The target was a bacterial profilin.

Target sequence: MSVATPDWVARHDAKLVASENGQSWMLFFGDELTYLISLIPSKGKHGVKIMQTINGKQLPCDKIFDTADEACLAGLDVFRAKVGW

Starting nanobody (VHH), numbered sequentially along the chain: QVQLQESGGGLVQPGGSLRLSCTASESISNINDMGWYRQISGKERELVARIAIKRGRTDYSDSVKGRFTITRDNTKNTVYLQMNSLKRGDTAVYYCNAFVVRRGLFSEIWGQGTQVTVSS

This is the structural model for those sequences.
């Protein structure tokens, strides 16, 4: 099941592109890939990894979610909180 | 399906240089980004360098900035990683990576890896 792009993403001139396998999303600003959000398996549930492409470092997110959609949205929220949107 | 082939790995002394190549099996018109990751034994793969194929923007991990340079040759569907001032901590398997966009979705493609060993 794909996650609909949140309104706040579009409002900031950003774009979210899902992977074919539904396990990752690319976040673009003005045609530049800036973040990669990936689902990771964790104890039979879903964790999330958020990587900054500018330096390869991950934003911290240690929560585990029942569904992939929840994990994706949480990863987006971690990014949103980091940049103050 | 896009395939990636790495070459150029090998054994080199500290302070030495190597140049890695990664060639895509198809035109890179569908490739958004290409780059290099490495896996140091016992650790997770980590980003080394990326290049946006259309615009040429490059990104590097902090550990290699100033020493490594990623470049592209779109006519050969190839990216290069010039590795200078190599250190023992650079010893790893280096993997080429690409993001391919088709029909509004992307796929992540990996090469098989090439070993770089920095040893005196």
């Amino acid at each position: 099941m794909s996650v609909a792009t949140p309104d706040w993403v579009a409002r900031h001139d950003a774009k979210l592109v899902a992977s074919e396998n539904g396990q990752s999303w690319m976040l673009f600003f003005g045609d530049e890939l800036t973040y990669l959000i990936s689902l990771i398996p964790s104890k039979g549930k879903h964790g999330v990894k958020i990587m900054q492409t500018i330096n390869g470092k991950q934003l911290p997110c240690d929560k585990i979610f029942d569904t992939a959609d929840e994990a994706c949205l949480a990863g987006l929220d971690v990014f949103r909180a980091k940049v103050g949107w | 399906q896009v395939q990636l082939q790495e070459s150029g790995g090998g054994l080199v002394q500290p302070g030495g240089s190597l140049r890695l190549s990664c060639t895509a099996s198809e035109s890179i018109s569908n490739i958004n980004d290409m780059g290099w990751y490495r896996q140091i034994s016992g650790k997770e793969r980590e980003l080394v360098a990326r290049i946006a194929i259309k615009r040429g923007r490059t990104d590097y991990s902090d550990s290699v900035k100033g020493r490594f340079t990623i470049t592209r040759d779109n006519t050969k569907n190839t990216v290069y990683l010039q590795m200078n001032s190599l250190k023992r901590g650079d010893t790893a398997v280096y993997y080429c990576n690409a993001f391919v966009v088709r029909r509004g979705l992307f796929s992540e493609i990996w090469g098989q890896g090439t070993q770089v060993t920095v040893s005196s």

The structures and binding outcomes described here all came from computer predictions, and none was measured.

The first design made the swap Asp59Glu in the binder's CDR2, where the aspartate rested against target residues Thr53 and Ile54. With this swap introduced, what we saw was looser predicted binding. The variant could not be placed reliably on the target, so its new contacts were unknown. Glutamate keeps the charge but adds a methylene group, which suggested that extra length fitted poorly here. The starting nanobody remained the working design, on which the next swap was made.

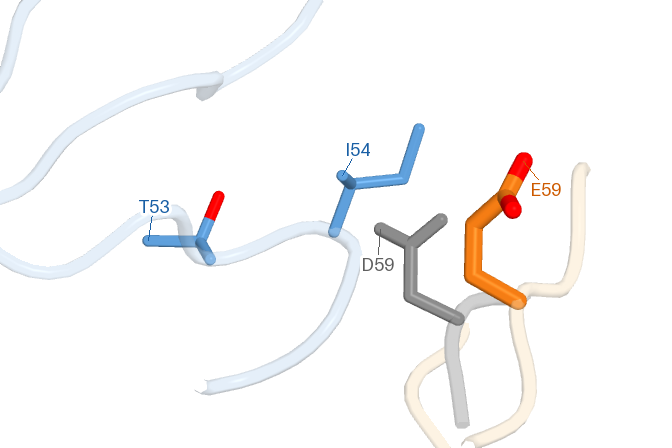
Asp59Glu beside target Thr53 and Ile54, with the old side chain in gray, the new one in orange and the target's residues in blue. In every panel, a dashed line is a polar contact in that particular model; only those that persist from model to model count as bonds in the text.

Next came Phe106Tyr in CDR3. The phenylalanine lay among target Val17, Ala18, Ser19, Ser24, Trp25, Met26 and Leu36, while its backbone formed hydrogen bonds with the target backbone at Ala18 and Glu20. In our computational screen, the swap was predicted to weaken binding, and it was dropped. No dependable structure of the complex emerged. Tyrosine adds only a hydroxyl, but burying that group without a hydrogen-bonding partner is costly, and this enclosed site may have offered neither room nor partner.

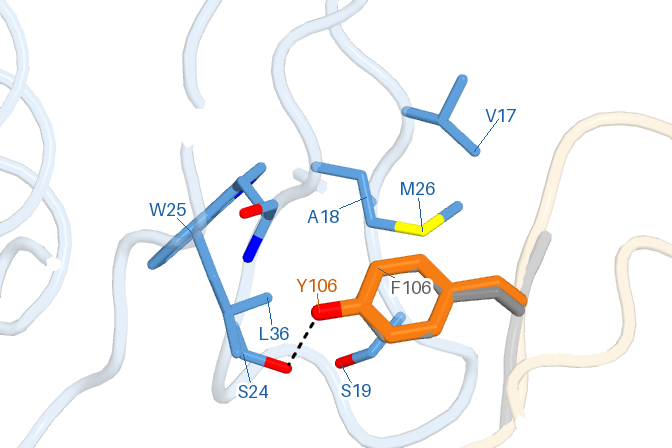
Phe106Tyr among target Val17, Ala18, Ser19, Ser24, Trp25, Met26 and Leu36.

Leu105Thr changed the neighboring CDR3 residue, which leaned on target Ala18 and Glu20. Edited this way, the binder was expected to hold the target less strongly, so leucine stayed. The variant's position on the target was uncertain. Threonine is smaller and more polar than leucine, and one reasonable inference was that this spot preferred a nonpolar side chain.

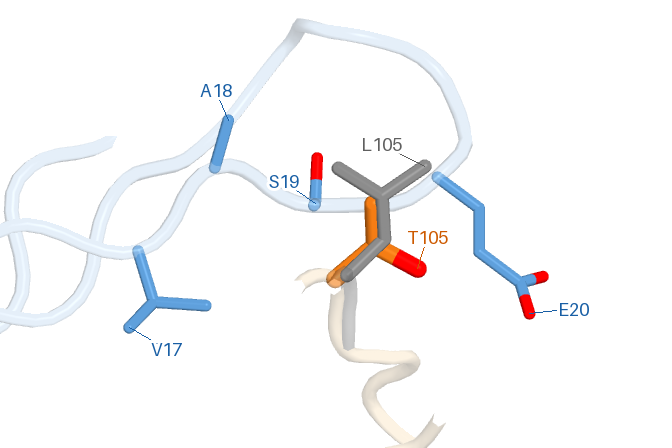
Leu105Thr alongside target Val17, Ala18, Ser19 and Glu20.

The fourth design combined Arg55His in CDR2 with Phe99Trp and Phe106Tyr in CDR3. Arg55 had formed a salt bridge with target Glu32, Phe99 had covered target Met26, Leu33 and Leu36, and Phe106 had filled the site around target Val17 and Trp25. This variant was predicted to be a far worse binder than the working design and was discarded. It gave no trustworthy bound arrangement. Giving up a positive charge while enlarging two packed rings could have hurt in several ways. Phe106Tyr had already been unfavorable alone, but the effects of the other two swaps could not be separated.

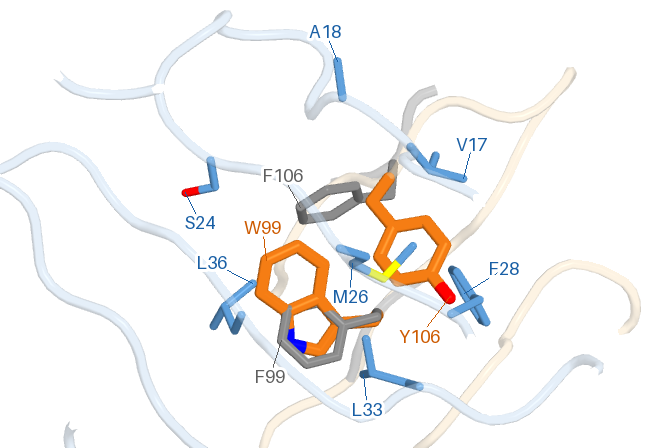
Phe106Tyr and Phe99Trp, with the variant laid onto the earlier design's pose, near target Val17, Ala18, Ser24, Met26, Phe28, Leu33 and Leu36.

In CDR1, Asp33Asn replaced an aspartate that only grazed the target's Leu33. Once the amide was introduced, the prediction showed looser binding, and the swap was left behind. There was no reliable placement from which to read new contacts. Asparagine has nearly the same shape as aspartate, so the lost charge may have mattered, but the faint original contact did not explain the result.

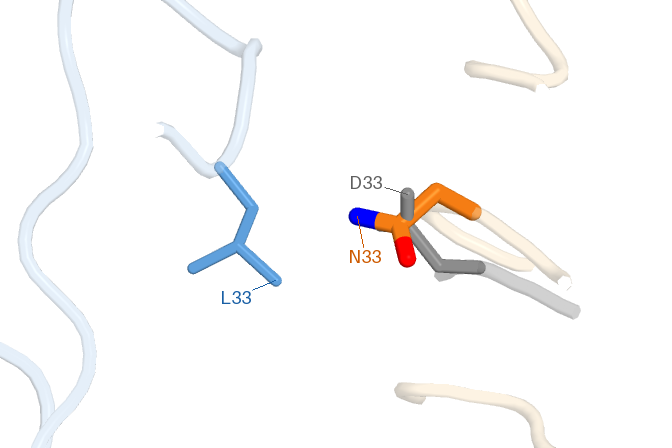
The binder's Asp33Asn swap next to the target's Leu33.

Asp59Gly removed the CDR2 side chain that lay against target Thr53 and Ile54. In our screen, this swap was predicted to strengthen binding, and the variant became the working design. Glycine merely brushed target Ile54, and the salt bridge between binder framework residue Asp62 and target Lys57 also disappeared. Lost contacts could hardly account for a gain. Glycine may have let the backbone settle differently, or spared the cost of stripping water from a carboxylate.

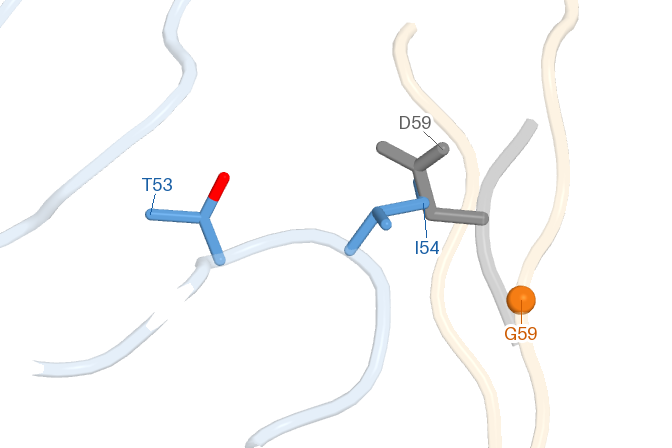
Asp59Gly beside target Thr53 and Ile54.

On this Gly59 background, Lys54Arg changed a CDR2 lysine that rested on target Asp31. The edited binder was expected to bind about as strongly as before, and the swap was not kept. Arginine made only glancing contact with target Asp31, and binder Phe99 lost its packing against target Leu36. Both side chains are long and positive, which may have made them roughly interchangeable here.

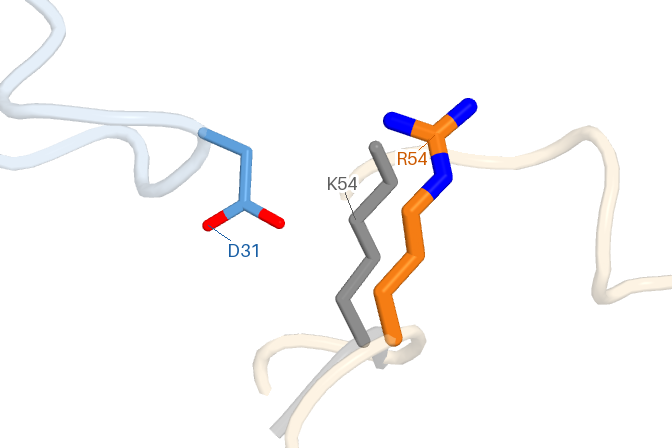
Lys54Arg next to target Asp31.

Arg57Lys made the opposite exchange at a CDR2 position that formed a salt bridge with target Glu32. This variant was modelled to be about as good a binder as the working design, which kept its arginine. Lysine formed the same salt bridge. A positive charge within reach of the carboxylate seemed to serve whether an amine or a guanidinium group carried it.

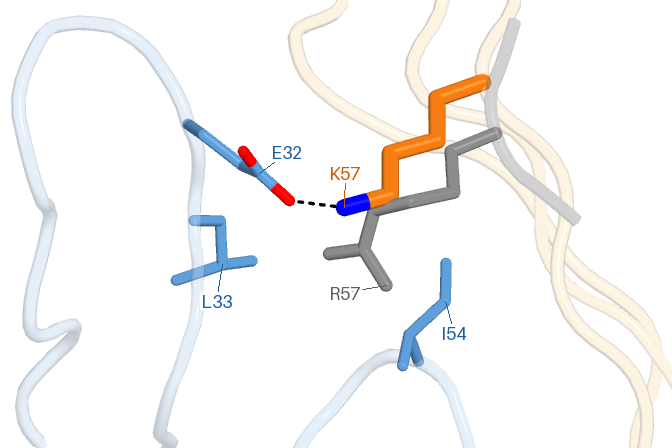
Arg57Lys with target Glu32, Leu33 and Ile54.

Arg55Tyr replaced the other CDR2 arginine paired with target Glu32. When it was introduced, what we saw was roughly steady predicted binding, and the working design stayed as it was. Tyrosine made no salt bridge and only skimmed target Asp31 and Glu32. The bridge from position 55 therefore appeared dispensable, perhaps because binder Arg57 could still pair with the same glutamate.

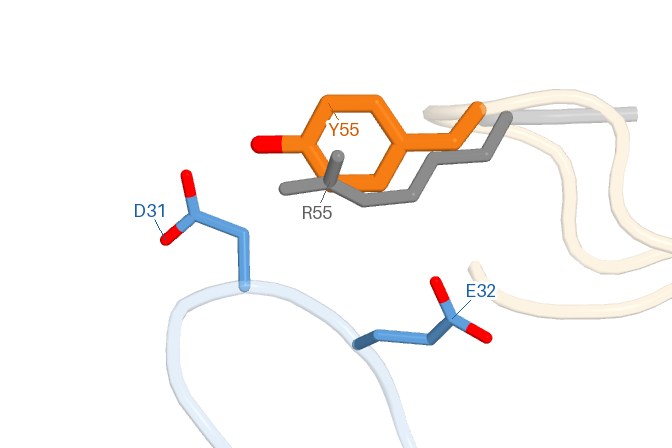
Arg55Tyr near target Asp31 and Glu32.

The tenth design brought together Lys54Tyr and Gly59Asp in CDR2 and Val101Ile in CDR3. Lys54 had rested on target Asp31, Gly59 had brushed target Ile54, and Val101 had just reached target Val17, Met26 and Phe28. In our computational screen, the combination was predicted to strengthen binding, and all three swaps entered the working design.

Tyr54 touched target Asp31 only lightly, while Ile101 settled against target Met26. The restored Asp59 again met target Thr53 and Ile54, binder Arg50 regained target Thr53, and binder Asp62 recovered its salt bridge with target Lys57. In exchange, binder Leu47, Phe99 and Phe106 lost their packing against target Asn55, Leu33 and Leu36, respectively. Isoleucine's extra carbon plausibly suited the nonpolar patch, but no single swap could take the credit. In particular, the result did not show whether aspartate had become preferable to glycine at position 59.

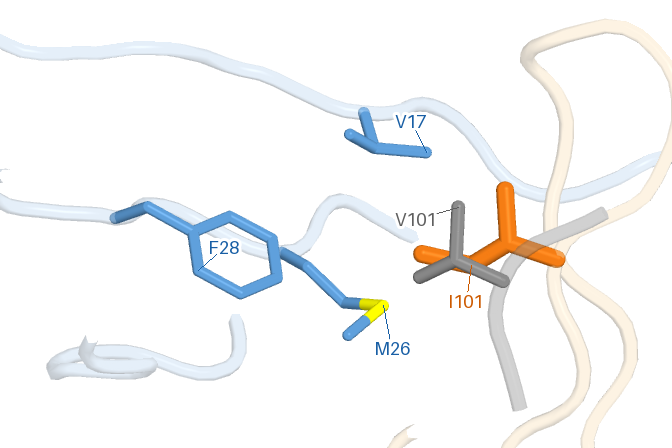
Val101Ile beside target Val17, Met26 and Phe28.

Phe99Leu then changed the CDR3 ring that now lay on target Met26 and Leu36. With this swap, the binder was predicted to bind far more strongly, and the variant became the working design. Leucine kept both contacts, and binder Leu105 gained one with target Ser19. A smaller, more flexible hydrophobic side chain may have fitted the target's strands better than a rigid ring and let the rest of CDR3 seat itself, although the contacts changed little for so large a gain.

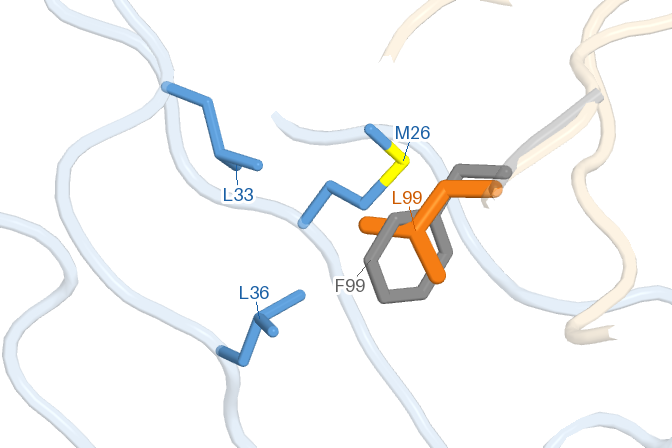
Phe99Leu with target Met26, Leu33 and Leu36.

Leu105Asp put a carboxylate where the CDR3 leucine lay along target Ala18, Ser19 and Glu20. The variant was computed to be a far worse binder than the working design and was set aside. The nanobody adopted a different pose, with Asp105 scarcely reaching target Met26. The likely trouble was that a negative charge had replaced nonpolar surface right beside the target's negative Glu20.

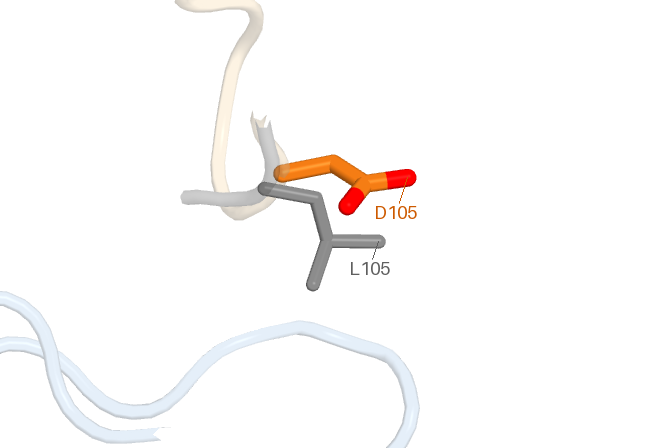
Leu105Asp, with the old binder laid onto the new pose and no target residue close enough to be drawn.

Leu99Thr shortened the CDR3 side chain covering target Met26 and Leu36. With threonine introduced, we saw much looser predicted binding, so leucine was retained. Thr99 had no consistent contact with the target, and binder Arg50, Ile101 and Leu105 came away from target Thr53, Met26 and Ser19, respectively. Threonine was probably too short and polar for this patch. The earlier gain from leucine thus seemed to reflect a good hydrophobic fit, which shrinking alone could not supply.

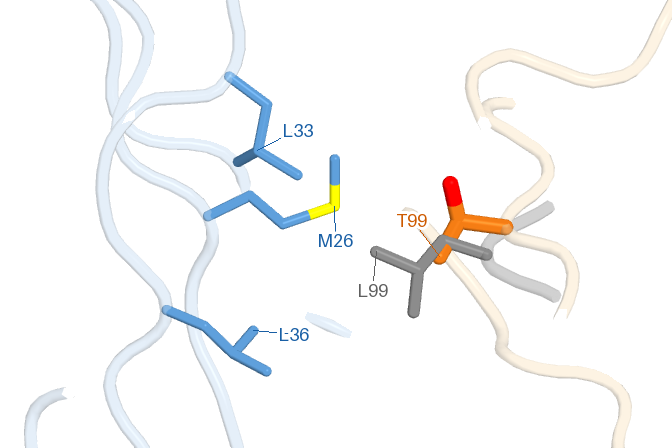
Leu99Thr with target Met26, Leu33 and Leu36.

Leu105Pro returned to the CDR3 leucine on target Ala18, Ser19 and Glu20. Our screen predicted that this swap would weaken binding greatly, and it was not adopted. Proline kept only the contact with target Glu20, while binder Arg57 gained packing against target Glu32. Because proline restricts backbone geometry, it may have strained the loop just where binder Phe106 had to align its backbone with the target's.

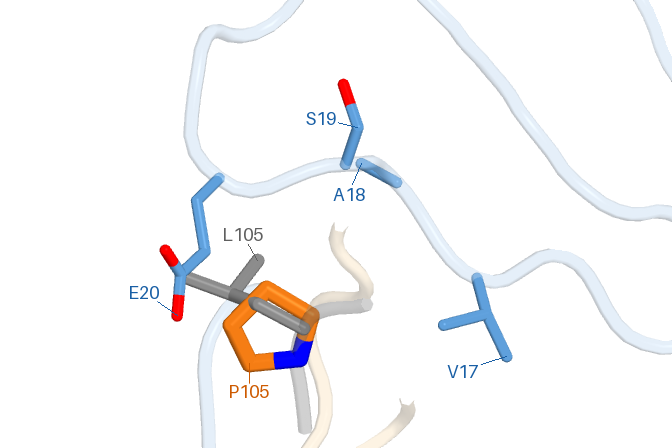
Leu105Pro alongside target Val17, Ala18, Ser19 and Glu20.

Leu105Val placed a shorter, branched hydrocarbon where leucine met the same three target residues. So edited, the binder was expected to hold the target about as strongly, and the working design kept leucine. Valine packed only against target Glu20, and binder Ile101 picked up target Phe28. Valine and proline had surrendered the same contacts, so that loss alone could not explain proline's result. Valine also resembles threonine in shape, which pointed to polarity as threonine's drawback, though threonine had been tried on an earlier background.

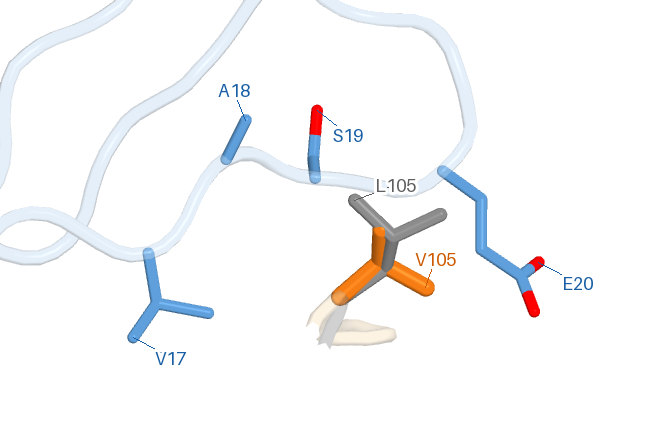
Leu105Val alongside target Val17, Ala18, Ser19 and Glu20.

Gly104Arg added a long, charged side chain at a CDR3 position in light contact with target Val17 and Ala18. The variant was predicted to be about as good a binder as the working design and was not carried forward. Arginine made the same faint contacts. Its side chain probably pointed into solvent, where it neither clashed nor contributed.

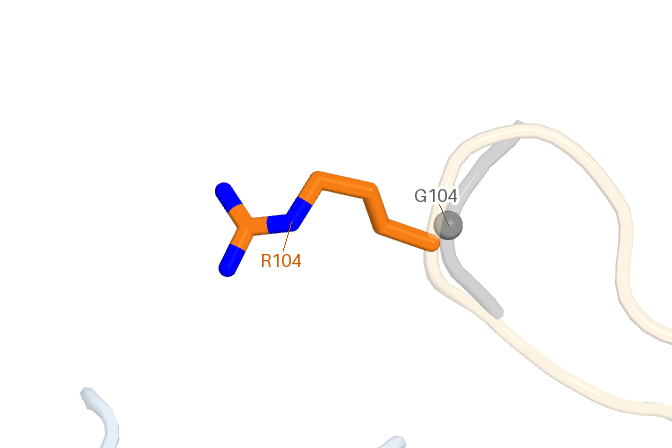
Gly104Arg, with no target residue close enough to be drawn.

Leu105Glu again replaced the leucine lying along target Ala18, Ser19 and Glu20. When glutamate was introduced, what we saw was far looser predicted binding, and the swap was rejected. The pose changed, and Glu105 packed against target Glu20 and formed a hydrogen bond to its backbone, but this left two negative charges close together. As with aspartate, repulsion and the loss of a nonpolar side chain were the likely costs, and the hydrogen bond apparently could not repay them.

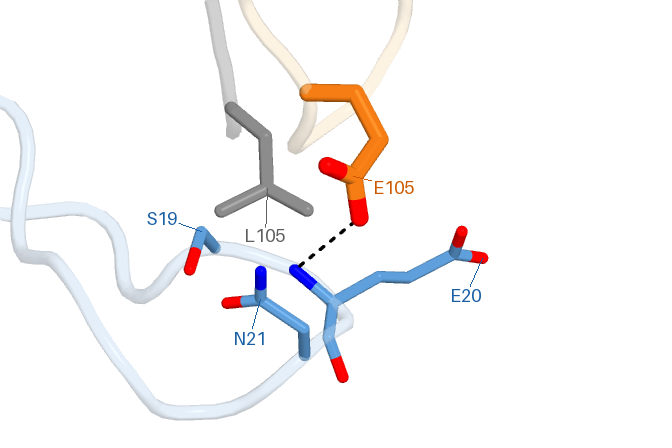
Leu105Glu, with the old binder laid onto the new pose, near target Ser19, Glu20 and Asn21.

The best design overall was the one reached with Phe99Leu. It differed from the start by Lys54Tyr, Phe99Leu and Val101Ile, since position 59 had returned to aspartate. It was predicted to bind far better than the starting nanobody, and its interface was modelled with confidence.

Final sequence: QVQLQESGGGLVQPGGSLRLSCTASESISNINDMGWYRQISGKERELVARIAIYRGRTDYSDSVKGRFTITRDNTKNTVYLQMNSLKRGDTAVYYCNALVIRRGLFSEIWGQGTQVTVSS

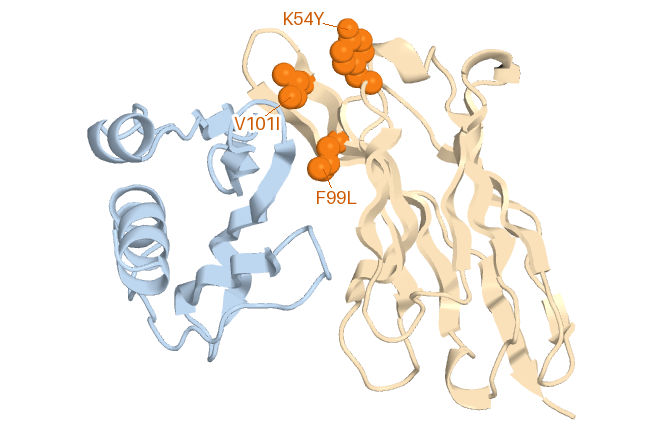
The whole final complex, with the target in pale blue, the binder in pale orange and the side chains that differ from the start as orange spheres.

Taken together, the predictions favored a hydrophobic CDR3 fitted closely to the target's strands. Binder Phe106 made the broadest contact, spanning target Val17 to Ser19 and Ser24 to Met26, with backbone hydrogen bonds to target Ala18 and Glu20. Position 99 did best with a medium-sized aliphatic side chain, leucine, over target Met26 and Leu36. Binder Ile101 covered target Val17 and Met26, although its own contribution was never isolated. Position 105 called for a nonpolar residue such as leucine or valine.

Around this core, the favored design met the target's charges with opposite ones: binder Arg55 with target Asp31, binder Arg57 with target Glu32, and binder Asp62 with target Lys57. Binder Leu47, Arg50 and Asp59 lay along the target from Met51 to Gly56. There was some freedom here, since position 57 accepted lysine, 55 accepted tyrosine, 54 and 104 accepted arginine, and glycine at 59 helped on the starting background. The predictions argued most strongly against acidic residues or proline at 105 and a short polar residue at 99. They also disfavored threonine at 105, tyrosine at 106, glutamate at 59 and asparagine at the binder's position 33.